# Questions at an Antibody Interface: A Planctomycetota HPt Domain

The target is an HPt domain-containing protein from Planctomycetota.

Target sequence: MEFNINPNHQQQPTNRLVSTYSGDPEIHDLVVEFVREMPHRVRLANEAFMRGDRLRLQFWAHQMHGGAGGYGFLEISKKAAILEKTISTNQPLENIFQALLVVTNLCERASAN

Starting antibody, heavy chain then light chain, each numbered sequentially from its own first residue: VH: QVQLVQSGAEVKKPGSSVKVSCKASGGLSSIPLLSWVRQAPGQGLEWMGWIIVTVGKANYAQKFQGRVIITADESSNTAYMELNSLKSEDTAVYYCAKIEVLVLDSDDDSALIVLEIWGQGTMVTVSS VL: DIVLTQTPLSLPVSLGDQASISCRSSQSLENSDGYSYLHWYLQKPGQSPKLLIYKASDRASGVPDRFSGSGSGTDFTLKISRVEAEDLGVYFCSQSKNVFKLTFGAGTKLELK

Structure prediction before any mutation:
Amino acid sequence: MEFNINPNHQQQPTNRLVSTYSGDPEIHDLVVEFVREMPHRVRLANEAFMRGDRLRLQFWAHQMHGGAGGYGFLEISKKAAILEKTISTNQPLENIFQALLVVTNLCERASAN
Amino acid sequence: QVQLVQSGAEVKKPGSSVKVSCKASGGLSSIPLLSWVRQAPGQGLEWMGWIIVTVGKANYAQKFQGRVIITADESSNTAYMELNSLKSEDTAVYYCAKIEVLVLDSDDDSALIVLEIWGQGTMVTVSS
Amino acid sequence: DIVLTQTPLSLPVSLGDQASISCRSSQSLENSDGYSYLHWYLQKPGQSPKLLIYKASDRASGVPDRFSGSGSGTDFTLKISRVEAEDLGVYFCSQSKNVFKLTFGAGTKLELK
Repeated sequence: MEFNINPNHQQQPTNRLVSTYSGDPEIHDLVVEFVREMPHRVRLANEAFMRGDRLRLQFWAHQMHGGAGGYGFLEISKKAAILEKTISTNQPLENIFQALLVVTNLCERASAN
Repeated sequence: QVQLVQSGAEVKKPGSSVKVSCKASGGLSSIPLLSWVRQAPGQGLEWMGWIIVTVGKANYAQKFQGRVIITADESSNTAYMELNSLKSEDTAVYYCAKIEVLVLDSDDDSALIVLEIWGQGTMVTVSS
Repeated sequence: DIVLTQTPLSLPVSLGDQASISCRSSQSLENSDGYSYLHWYLQKPGQSPKLLIYKASDRASGVPDRFSGSGSGTDFTLKISRVEAEDLGVYFCSQSKNVFKLTFGAGTKLELK
């Protein structure tokens, strides 16, 4: 039997990325909406990448950097900025996709609570 | 856990096509990236391509470009690999495999991919 | 293409022996993060391949500590400290440095003398 100070907690903390505003009643509903939109945002990024639409993917990364930061997802914001820079400095397609995989993995783990 | 169950063995004539299915027991939507790999008898592994499941867009190894079509049908939780214009050298076991994306720790800016969960394989024999 | 060359192609052993398998890459597998994107798979007779080692040296879940991976850049080694019957099969190295063109070594068959 494992000793645990929170015995009702069944999930690993490392699987969720919780907004720094999760406890803020003034912004919580906006965080919920931002998280609800995340699967669609991920789809758009992947589509831009597979289409070779470099400018659309760069714009997506720019918007995610600002938006995620504003809703308390600082790690997503940081990695989106790195993706944007990887595209703007014309790095190899492999590097762009690896940076995209980081951002989209974090986006899929985002949680308002 | 996700399990990948593939369609049964096939015997094909040269010049024909084969379509191998790969059903995800935990649901295909839980698999962002799926890969196809083949293995000729007594030979090594040869990567054929991967698909971004939710987008339905595939990336193919150059050797198979123009002959292979990889698709996904989320409503049936099944991915497919179709190989056209079959030749005797296409005789192989064909595997689907779930790509696991491993985001390295927060100090690093990269992810790596590995083939974590494999289907049981589908033998395709091409003979006259 | 990144070519992976494994040696030996066949490795006869007695149970309890130490085994050592080499994988050499035609190009550096080191990414900008300083890690080498080299992985090892084991295919037991009649089975699908199974992930054994990733990122050159990290054991996959459930892999015993008698397996160890080492190396960086272009030269990699998989060692088994004491071969057991369940370790028999074909070992493949694989690279994901180029995510658009995954490649495998030809395999090393670990078999009884």

Every structure here is a computed model, and every verdict on binding comes from scores calculated on such models, not from a laboratory measurement.

## CDR-H3, CDR-L3 and the residues around F97

What happens if heavy-chain V103->L, in CDR-H3, is combined with light-chain V99->S, in CDR-L3?

The pair is predicted to weaken binding severely, so the working design stays as it was. In that design, heavy-chain V103 lies against the target's V102 and N105, while light-chain V99 covers the target's F97. The edited antibody has no reliable modelled placement, so there are no new contacts to compare. Serine is more polar than valine and probably a poorer partner for F97, but the trial cannot divide the loss between the two edits.

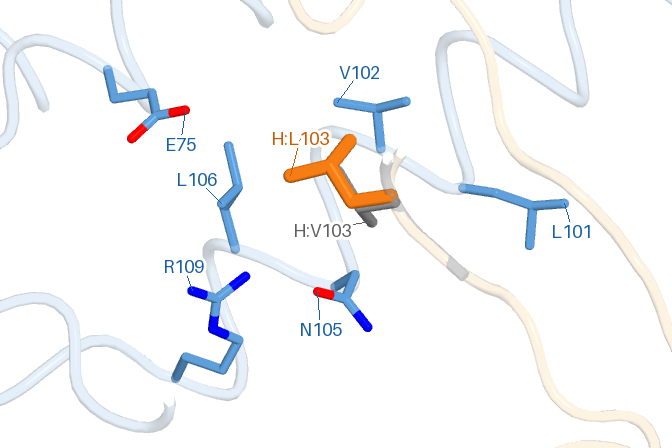
Heavy-chain V103->L, with the old side chain in gray, the new one in orange and target residues including L101, V102 and N105 in blue, the variant being laid onto the earlier pose. Here and below, any dashes link polar atoms that lie close in one sampled model; the text goes by what most predictions agree on, which may be fewer bonds.

Now take heavy-chain W50->V, in CDR-H2, together with light-chain V99->T. Does a smaller side chain at one site and a more polar one at the other suit the target?

By the score, this design is far inferior, and the edits are dropped. W50 spans the target's M50 and F97, and light-chain V99 also meets F97. Again the model offers no trustworthy pose for the variant. A likely reason is that valine cannot replace the broad aromatic surface of tryptophan, though threonine's added polarity may also contribute.

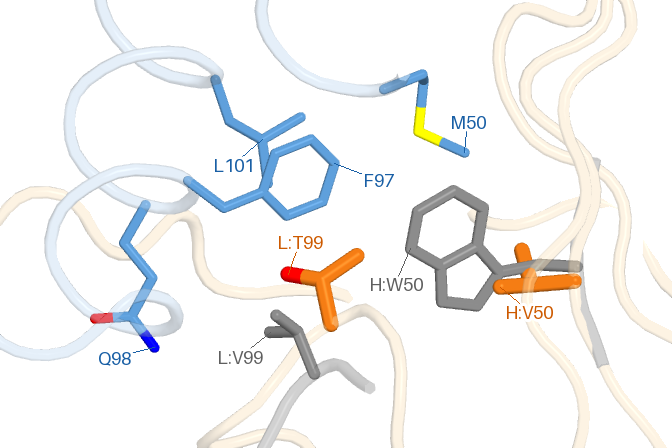
Heavy-chain W50->V and light-chain V99->T laid onto the earlier pose, with the target's M50, F97, Q98 and L101.

## CDR-H1 and CDR-H2 along the helices

Heavy-chain L33, in CDR-H1, is edited alone: L33->V. Does one carbon less matter?

The edit is predicted to impair binding, and leucine is kept. Both side chains only skim the target's L101, so the direct contact hardly changes. Nearby, heavy-chain V101 picks up the target's V102 while heavy-chain V103 loses N105. That is roughly an even trade, and the contacts do not really account for the result.

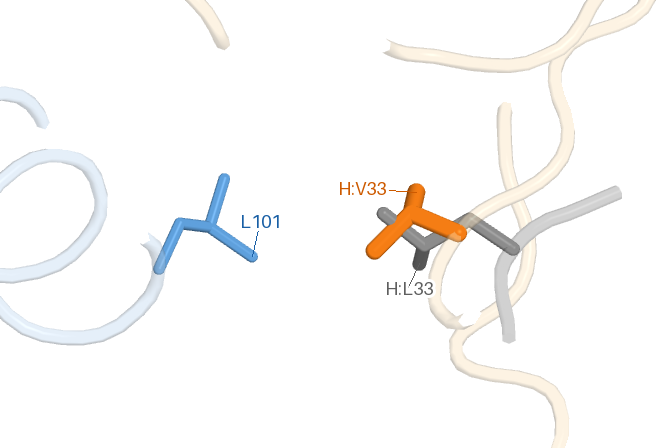
Heavy-chain L33->V beside the target's L101.

What if two long, positively charged side chains are introduced at once, heavy-chain I52->R in CDR-H2 and light-chain N31->K in CDR-L1?

Affinity is expected to fall sharply, and neither edit is carried forward. Heavy-chain I52 nestles against the target's N46 and M50, and light-chain N31 hydrogen-bonds to Q98. With both replaced, the binding position can no longer be modelled with confidence. Arginine's charge is probably unwelcome where isoleucine meets M50, but the lysine edit could share the blame.

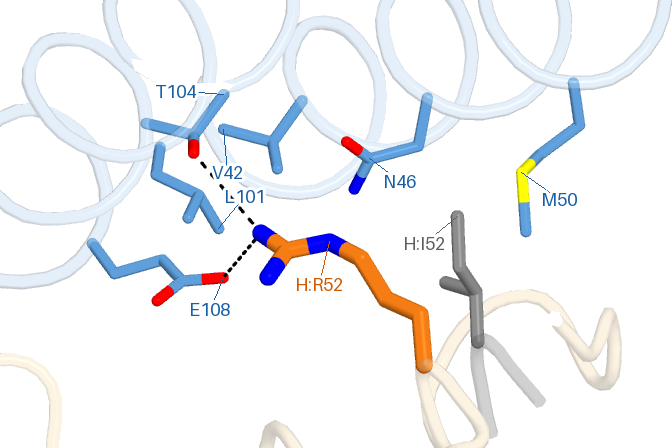
Heavy-chain I52->R near the target's V42, N46, M50 and L101.

## CDR-L3 beside E94

Light-chain N98 sits in CDR-L3, close to the acidic E94 of the target. How does N98->H fare?

It is predicted to weaken binding, so asparagine remains. This is surprising from the contacts alone: N98 merely grazes E94, whereas H98 rests against it and adds a hydrogen bond from its own backbone. Light-chain V99 gains a backbone hydrogen bond to E94 as well. The whole pose shifts, however, and any cost of that movement is not visible in the contact list. More contacts do not guarantee a better score.

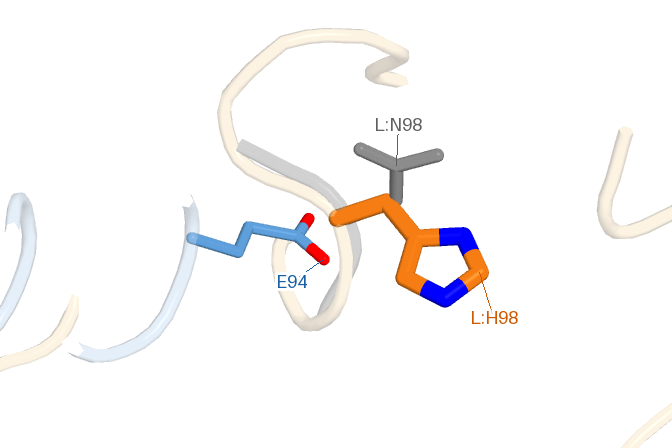
Light-chain N98->H beside the target's E94, with the old binder laid onto the new pose.

## The tip of CDR-H3 near K79

Heavy-chain D108 lies near the target's positively charged K79. Can its own negative charge be given up, as D108->S?

Yes: the edit is predicted to improve binding, and S108 enters the working design. The hydrogen bond to K79 comes from the backbone of residue 108, and it is present with either side chain, which may be why aspartate is dispensable. Elsewhere, heavy-chain S110 now meets the target's Q98, light-chain L52 meets F3 and light-chain S61 meets N6. These additions may help, but they do not prove the cause of the gain.

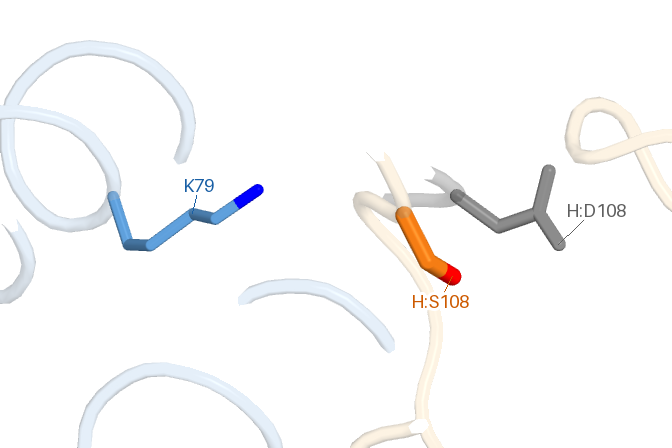
Heavy-chain D108->S beside the target's K79.

## A small residue and an aromatic one

The next trial joins heavy-chain A111->K, in CDR-H3, with light-chain F100->H, in CDR-L3. Will the interface take both?

The combination is expected to reduce affinity greatly, and the working design is unchanged. Heavy-chain A111 gives a backbone hydrogen bond to the target's Q98 and touches L101. Light-chain F100 fits among F49, L93, E94 and F97. No dependable pose emerges once both are edited. Each new side chain is more polar than the one it replaces, which plausibly suits these largely hydrophobic neighbors less well; the separate effects remain unknown.

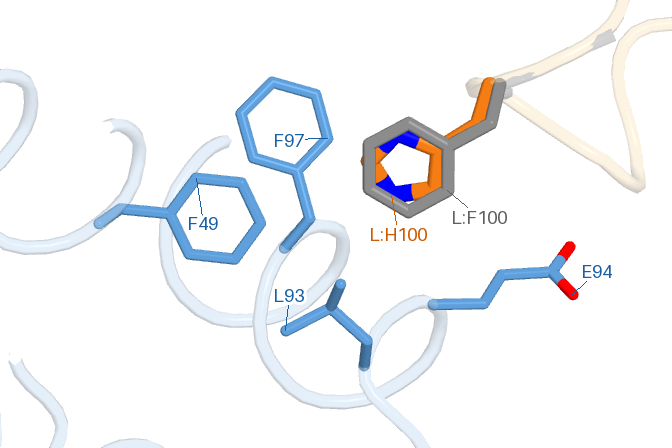
Light-chain F100->H laid onto the earlier pose, among the target's F49, L93, E94 and F97.

## CDR-H1 again, with the same CDR-L3 position

Suppose light-chain F100 becomes leucine instead, F100->L, while heavy-chain I31->N changes CDR-H1. What then?

This design is superior by the score, and both edits are carried forward. Heavy-chain I31 has no lasting contact with the target. N31 touches V42 and E108, its side chain hydrogen-bonds to N46 and T104, and its backbone bonds to E108. Light-chain L100 keeps all four neighbors of F100. Heavy-chain E74 also gains a salt bridge with R43 and light-chain V99 reaches L101, while light-chain F67 leaves F3. Asparagine's polarity plausibly suits its new partners, but the trial does not isolate its share.

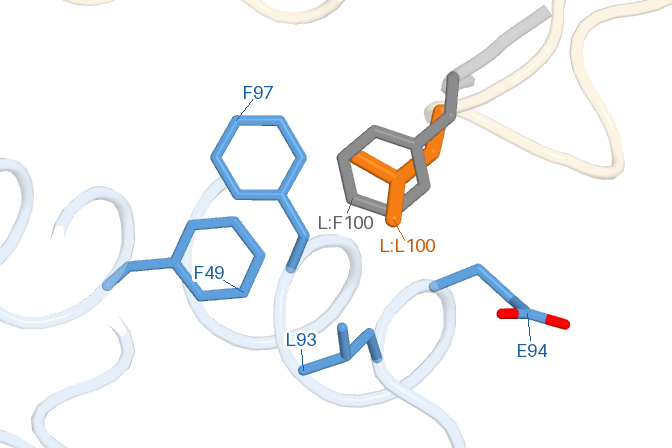
Light-chain F100->L among the target's F49, L93, E94 and F97.

## CDR-L2 and the target's N-terminal stretch

Light-chain S61, in CDR-L2, faces the loop near the start of the target. Does S61->N change the balance?

Predicted binding is about the same, and serine is retained. S61 shares a backbone-to-backbone hydrogen bond with the target's N4; N61 makes the same kind of bond with I5. Because the side chain is not part of that bond, one small polar residue can plausibly stand in for another.

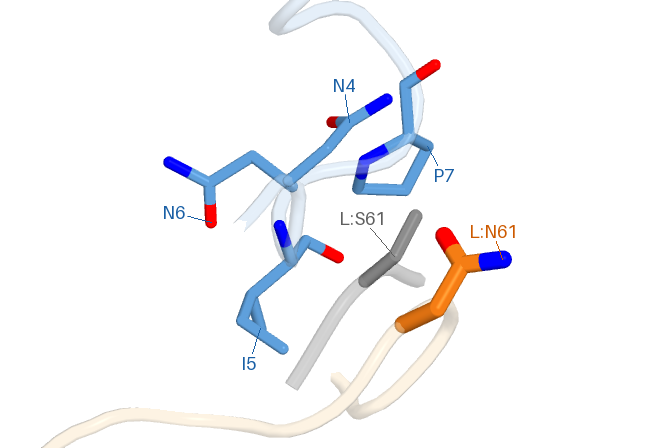
Light-chain S61->N near the target's N4, I5, N6 and P7.

What about a longer side chain there, S61->Q, paired with heavy-chain E100->Y in CDR-H3?

The pair is predicted to impair binding, and it is set aside. Light-chain Q61 loses the backbone bond to N4 and makes only glancing contact with N4, N6 and Q10. Heavy-chain E100 had no stable partner, and Y100 just brushes Q11. Light-chain F67 does regain F3. The lost backbone bond may matter, but with two edits the blame stays shared.

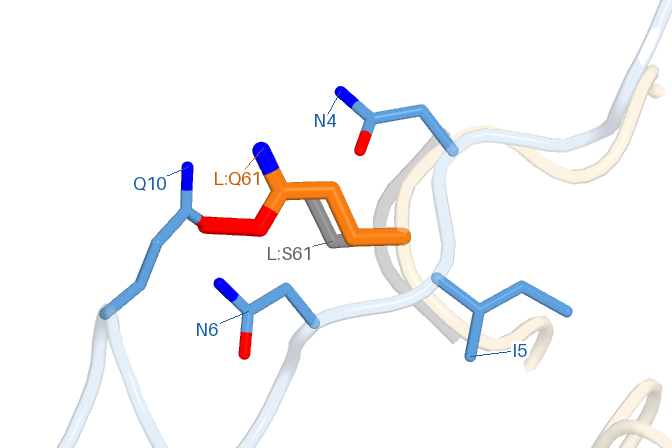
Light-chain S61->Q near the target's N4, I5, N6 and Q10.

## CDR-H1 and CDR-H2 at the V42 side

Heavy-chain N31->Y places an aromatic ring in CDR-H1, and heavy-chain T54->A trims CDR-H2. Can the working design absorb both?

It is predicted to lose a great deal of binding strength, so both edits are rejected. Heavy-chain N31's contacts with V42, N46, T104 and E108 all disappear, and Y31 finds no stable replacement. A54 keeps the backbone hydrogen bond that T54 makes to R43. Light-chain N31 gains a hydrogen bond to Q98, but light-chain V99 loses L101 and L100 loses F49. Tyrosine's bulk probably cannot reproduce asparagine's compact polar contacts, although T54->A is not cleared by this trial.

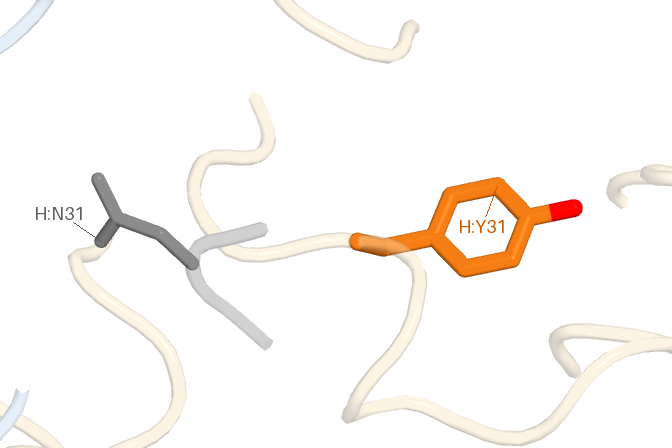
Heavy-chain N31->Y, with the old binder laid onto the new pose and no target residue close enough to be drawn.

## The hydrophobic side of CDR-H3

Heavy-chain V101 is edited by itself to a slightly larger residue, V101->I. Is there room to gain?

Binding is predicted to weaken, and valine stays. Both residues touch the target's L101 and form a backbone hydrogen bond to N105, so the listed contacts do not explain the drop. Isoleucine's extra bulk may fit less comfortably, but that is only a possibility.

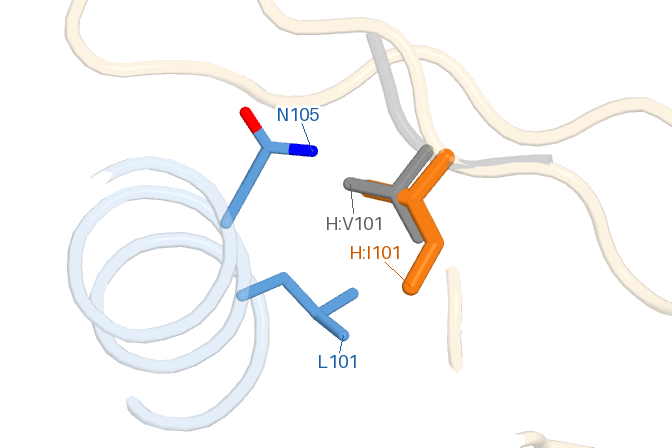
Heavy-chain V101->I beside the target's L101 and N105.

Next, heavy-chain E116->D, in CDR-H3, is paired with light-chain V99->G. How much side chain do these sites need?

By the score, the result is far inferior, and the working design is kept. Heavy-chain E116 lies along the target's I5, and light-chain V99 covers F97, Q98 and L101. The edited complex has no believable pose. Glycine has no side chain with which to cover those residues, a plausible source of trouble, while aspartate's shorter reach may add to it.

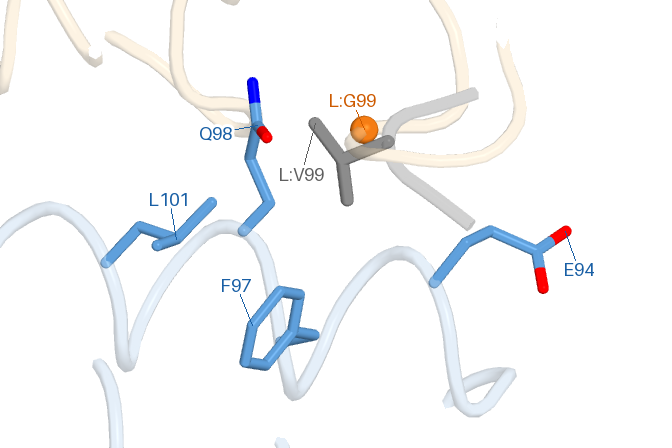
Light-chain V99->G laid onto the earlier pose, near the target's E94, F97, Q98 and L101.

## CDR-H2 against M50 and F97

Can leucine serve in place of isoleucine, as heavy-chain I52->L, when light-chain Y35->I is made in CDR-L1 at the same time?

The pair is expected to reduce affinity, and it is not adopted. I52 touches the target's N46, M50 and F97; L52 keeps the first two but loses F97. Light-chain residue 35 has no lasting target contact before or after. The altered shape at position 52 may therefore matter, though an indirect effect of Y35->I cannot be excluded.

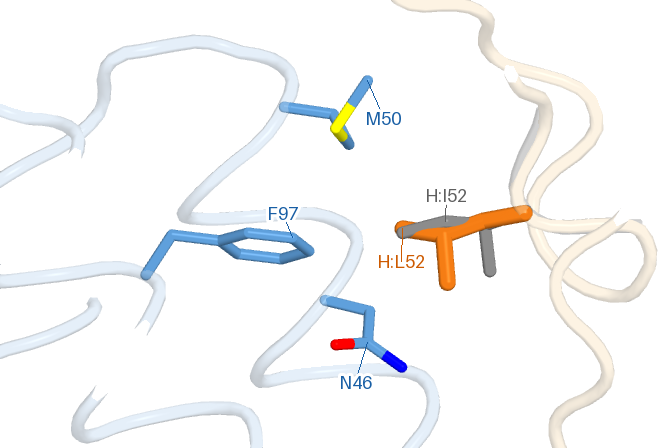
Heavy-chain I52->L near the target's N46, M50 and F97.

## CDR-L3 and CDR-H3 around Q98

Light-chain V99 now becomes proline, V99->P, alongside heavy-chain S110->T in CDR-H3. Does this pairing suit the site?

It is predicted to strengthen binding, and both edits join the working design. Light-chain P99 still covers F97, Q98 and L101, keeping a nonpolar side chain there. Heavy-chain S110 only skims Q98 and V102, whereas T110 settles against Q98, perhaps helped by its extra methyl group. Heavy-chain N31 gives up its backbone bond to E108. Which edit contributes more is unresolved.

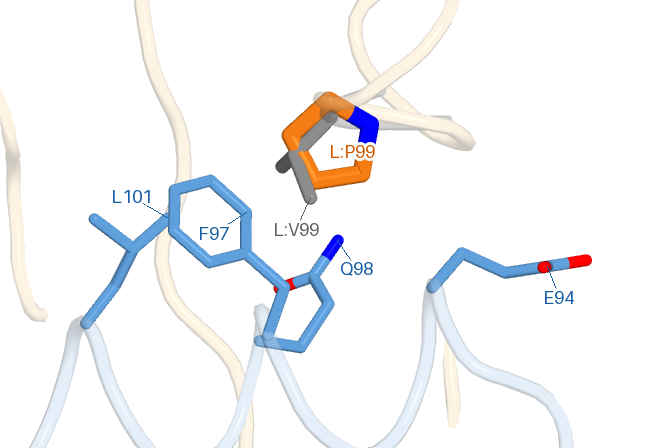
Light-chain V99->P near the target's E94, F97, Q98 and L101.

## CDR-H2 near two arginines

Two conservative edits come together in CDR-H2: heavy-chain T54->S and K57->R. Is either chemistry preferable?

The score shows no meaningful difference, so the working design keeps T54 and K57. Residue 54 grazes the target's R43 in both versions. K57 touches M50 with its positive charge near that of R51; R57 touches both residues, but the like charges remain close. That repulsion may offset the added contact. Heavy-chain N31 also gains a side-chain hydrogen bond to the backbone of P39, without a visible benefit.

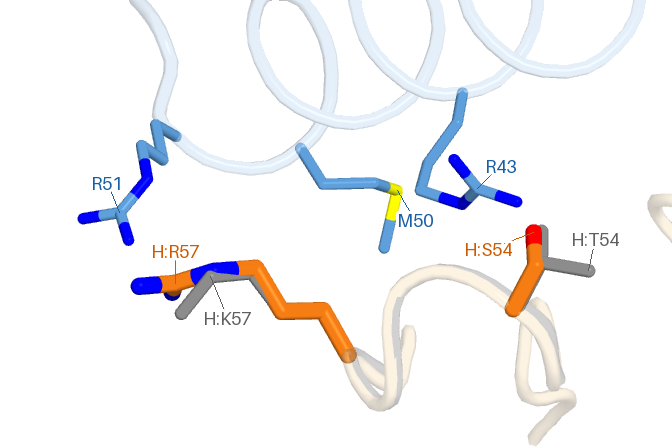
Heavy-chain T54->S and K57->R near the target's R43, M50 and R51.

## The small CDR-H3 residue beside L101

Finally for this loop, heavy-chain A111->Y is tried alone. Can a large aromatic residue take alanine's place?

It is predicted to weaken binding drastically, and alanine remains. Y111 gains a hydrogen bond to the target's E75 and touches K79, V102 and L106, but the backbone bond to Q98 and the contact with L101 vanish. The pose shifts: heavy-chain V103 loses V102 and N105, even as D109 gains a salt bridge with K78, N31 regains its backbone bond to E108 and I113 reaches Q98. Tyrosine is probably too large to keep the original fit.

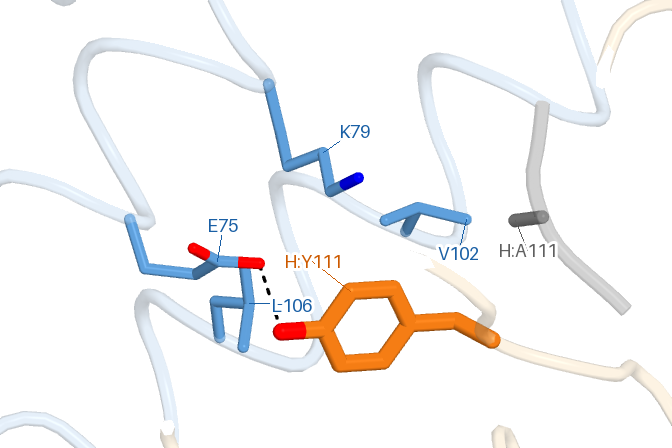
Heavy-chain A111->Y near the target's E75, K79, V102 and L106, with the old binder laid onto the new pose.

## The complete interface

The best design overall is the one reached with light-chain V99->P and heavy-chain S110->T. It also carries heavy-chain I31->N and D108->S and light-chain F100->L, and is predicted to bind far more strongly than the starting antibody.

Final antibody, heavy chain then light chain: VH: QVQLVQSGAEVKKPGSSVKVSCKASGGLSSNPLLSWVRQAPGQGLEWMGWIIVTVGKANYAQKFQGRVIITADESSNTAYMELNSLKSEDTAVYYCAKIEVLVLDSDSDTALIVLEIWGQGTMVTVSS VL: DIVLTQTPLSLPVSLGDQASISCRSSQSLENSDGYSYLHWYLQKPGQSPKLLIYKASDRASGVPDRFSGSGSGTDFTLKISRVEAEDLGVYFCSQSKNPLKLTFGAGTKLELK

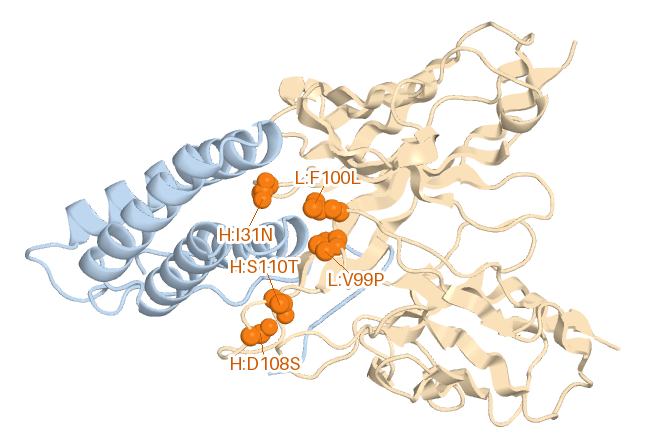
The whole final complex, with the target in pale blue, the binder in pale orange and the side chains that differ from the start as orange spheres.

## What this target wants from a binder

The predictions favor a hydrophobic center with selected polar contacts around it. Against the target's M50 and F97, they favor heavy-chain W50 and I52; the trials replacing them fare worse, though always with a second edit. Light-chain position 99 should stay nonpolar and keep a side chain: proline appears in a favorable pair, while serine, threonine and glycine each appear in strongly unfavorable ones. At light-chain position 100, leucine keeps the contacts with F49, L93, E94 and F97, and histidine looks less suitable.

In CDR-H3, valine at position 101 is favored over isoleucine, and position 111 should stay small, since tyrosine alone is predicted to be very costly. Serine at position 108 is favored over aspartate, with the backbone still bonding to K79. In CDR-H1, leucine is favored at position 33, and a compact polar asparagine at 31 looks useful near V42 and N46, though its effect was never isolated.

Some sites are more forgiving: light-chain position 61 accepts serine or asparagine about equally. The main things to avoid are charge or added polarity in the hydrophobic center, bulk at heavy-chain position 111, and the assumption that extra contacts always mean better binding. Light-chain N98->H gained contacts and was still predicted to be worse.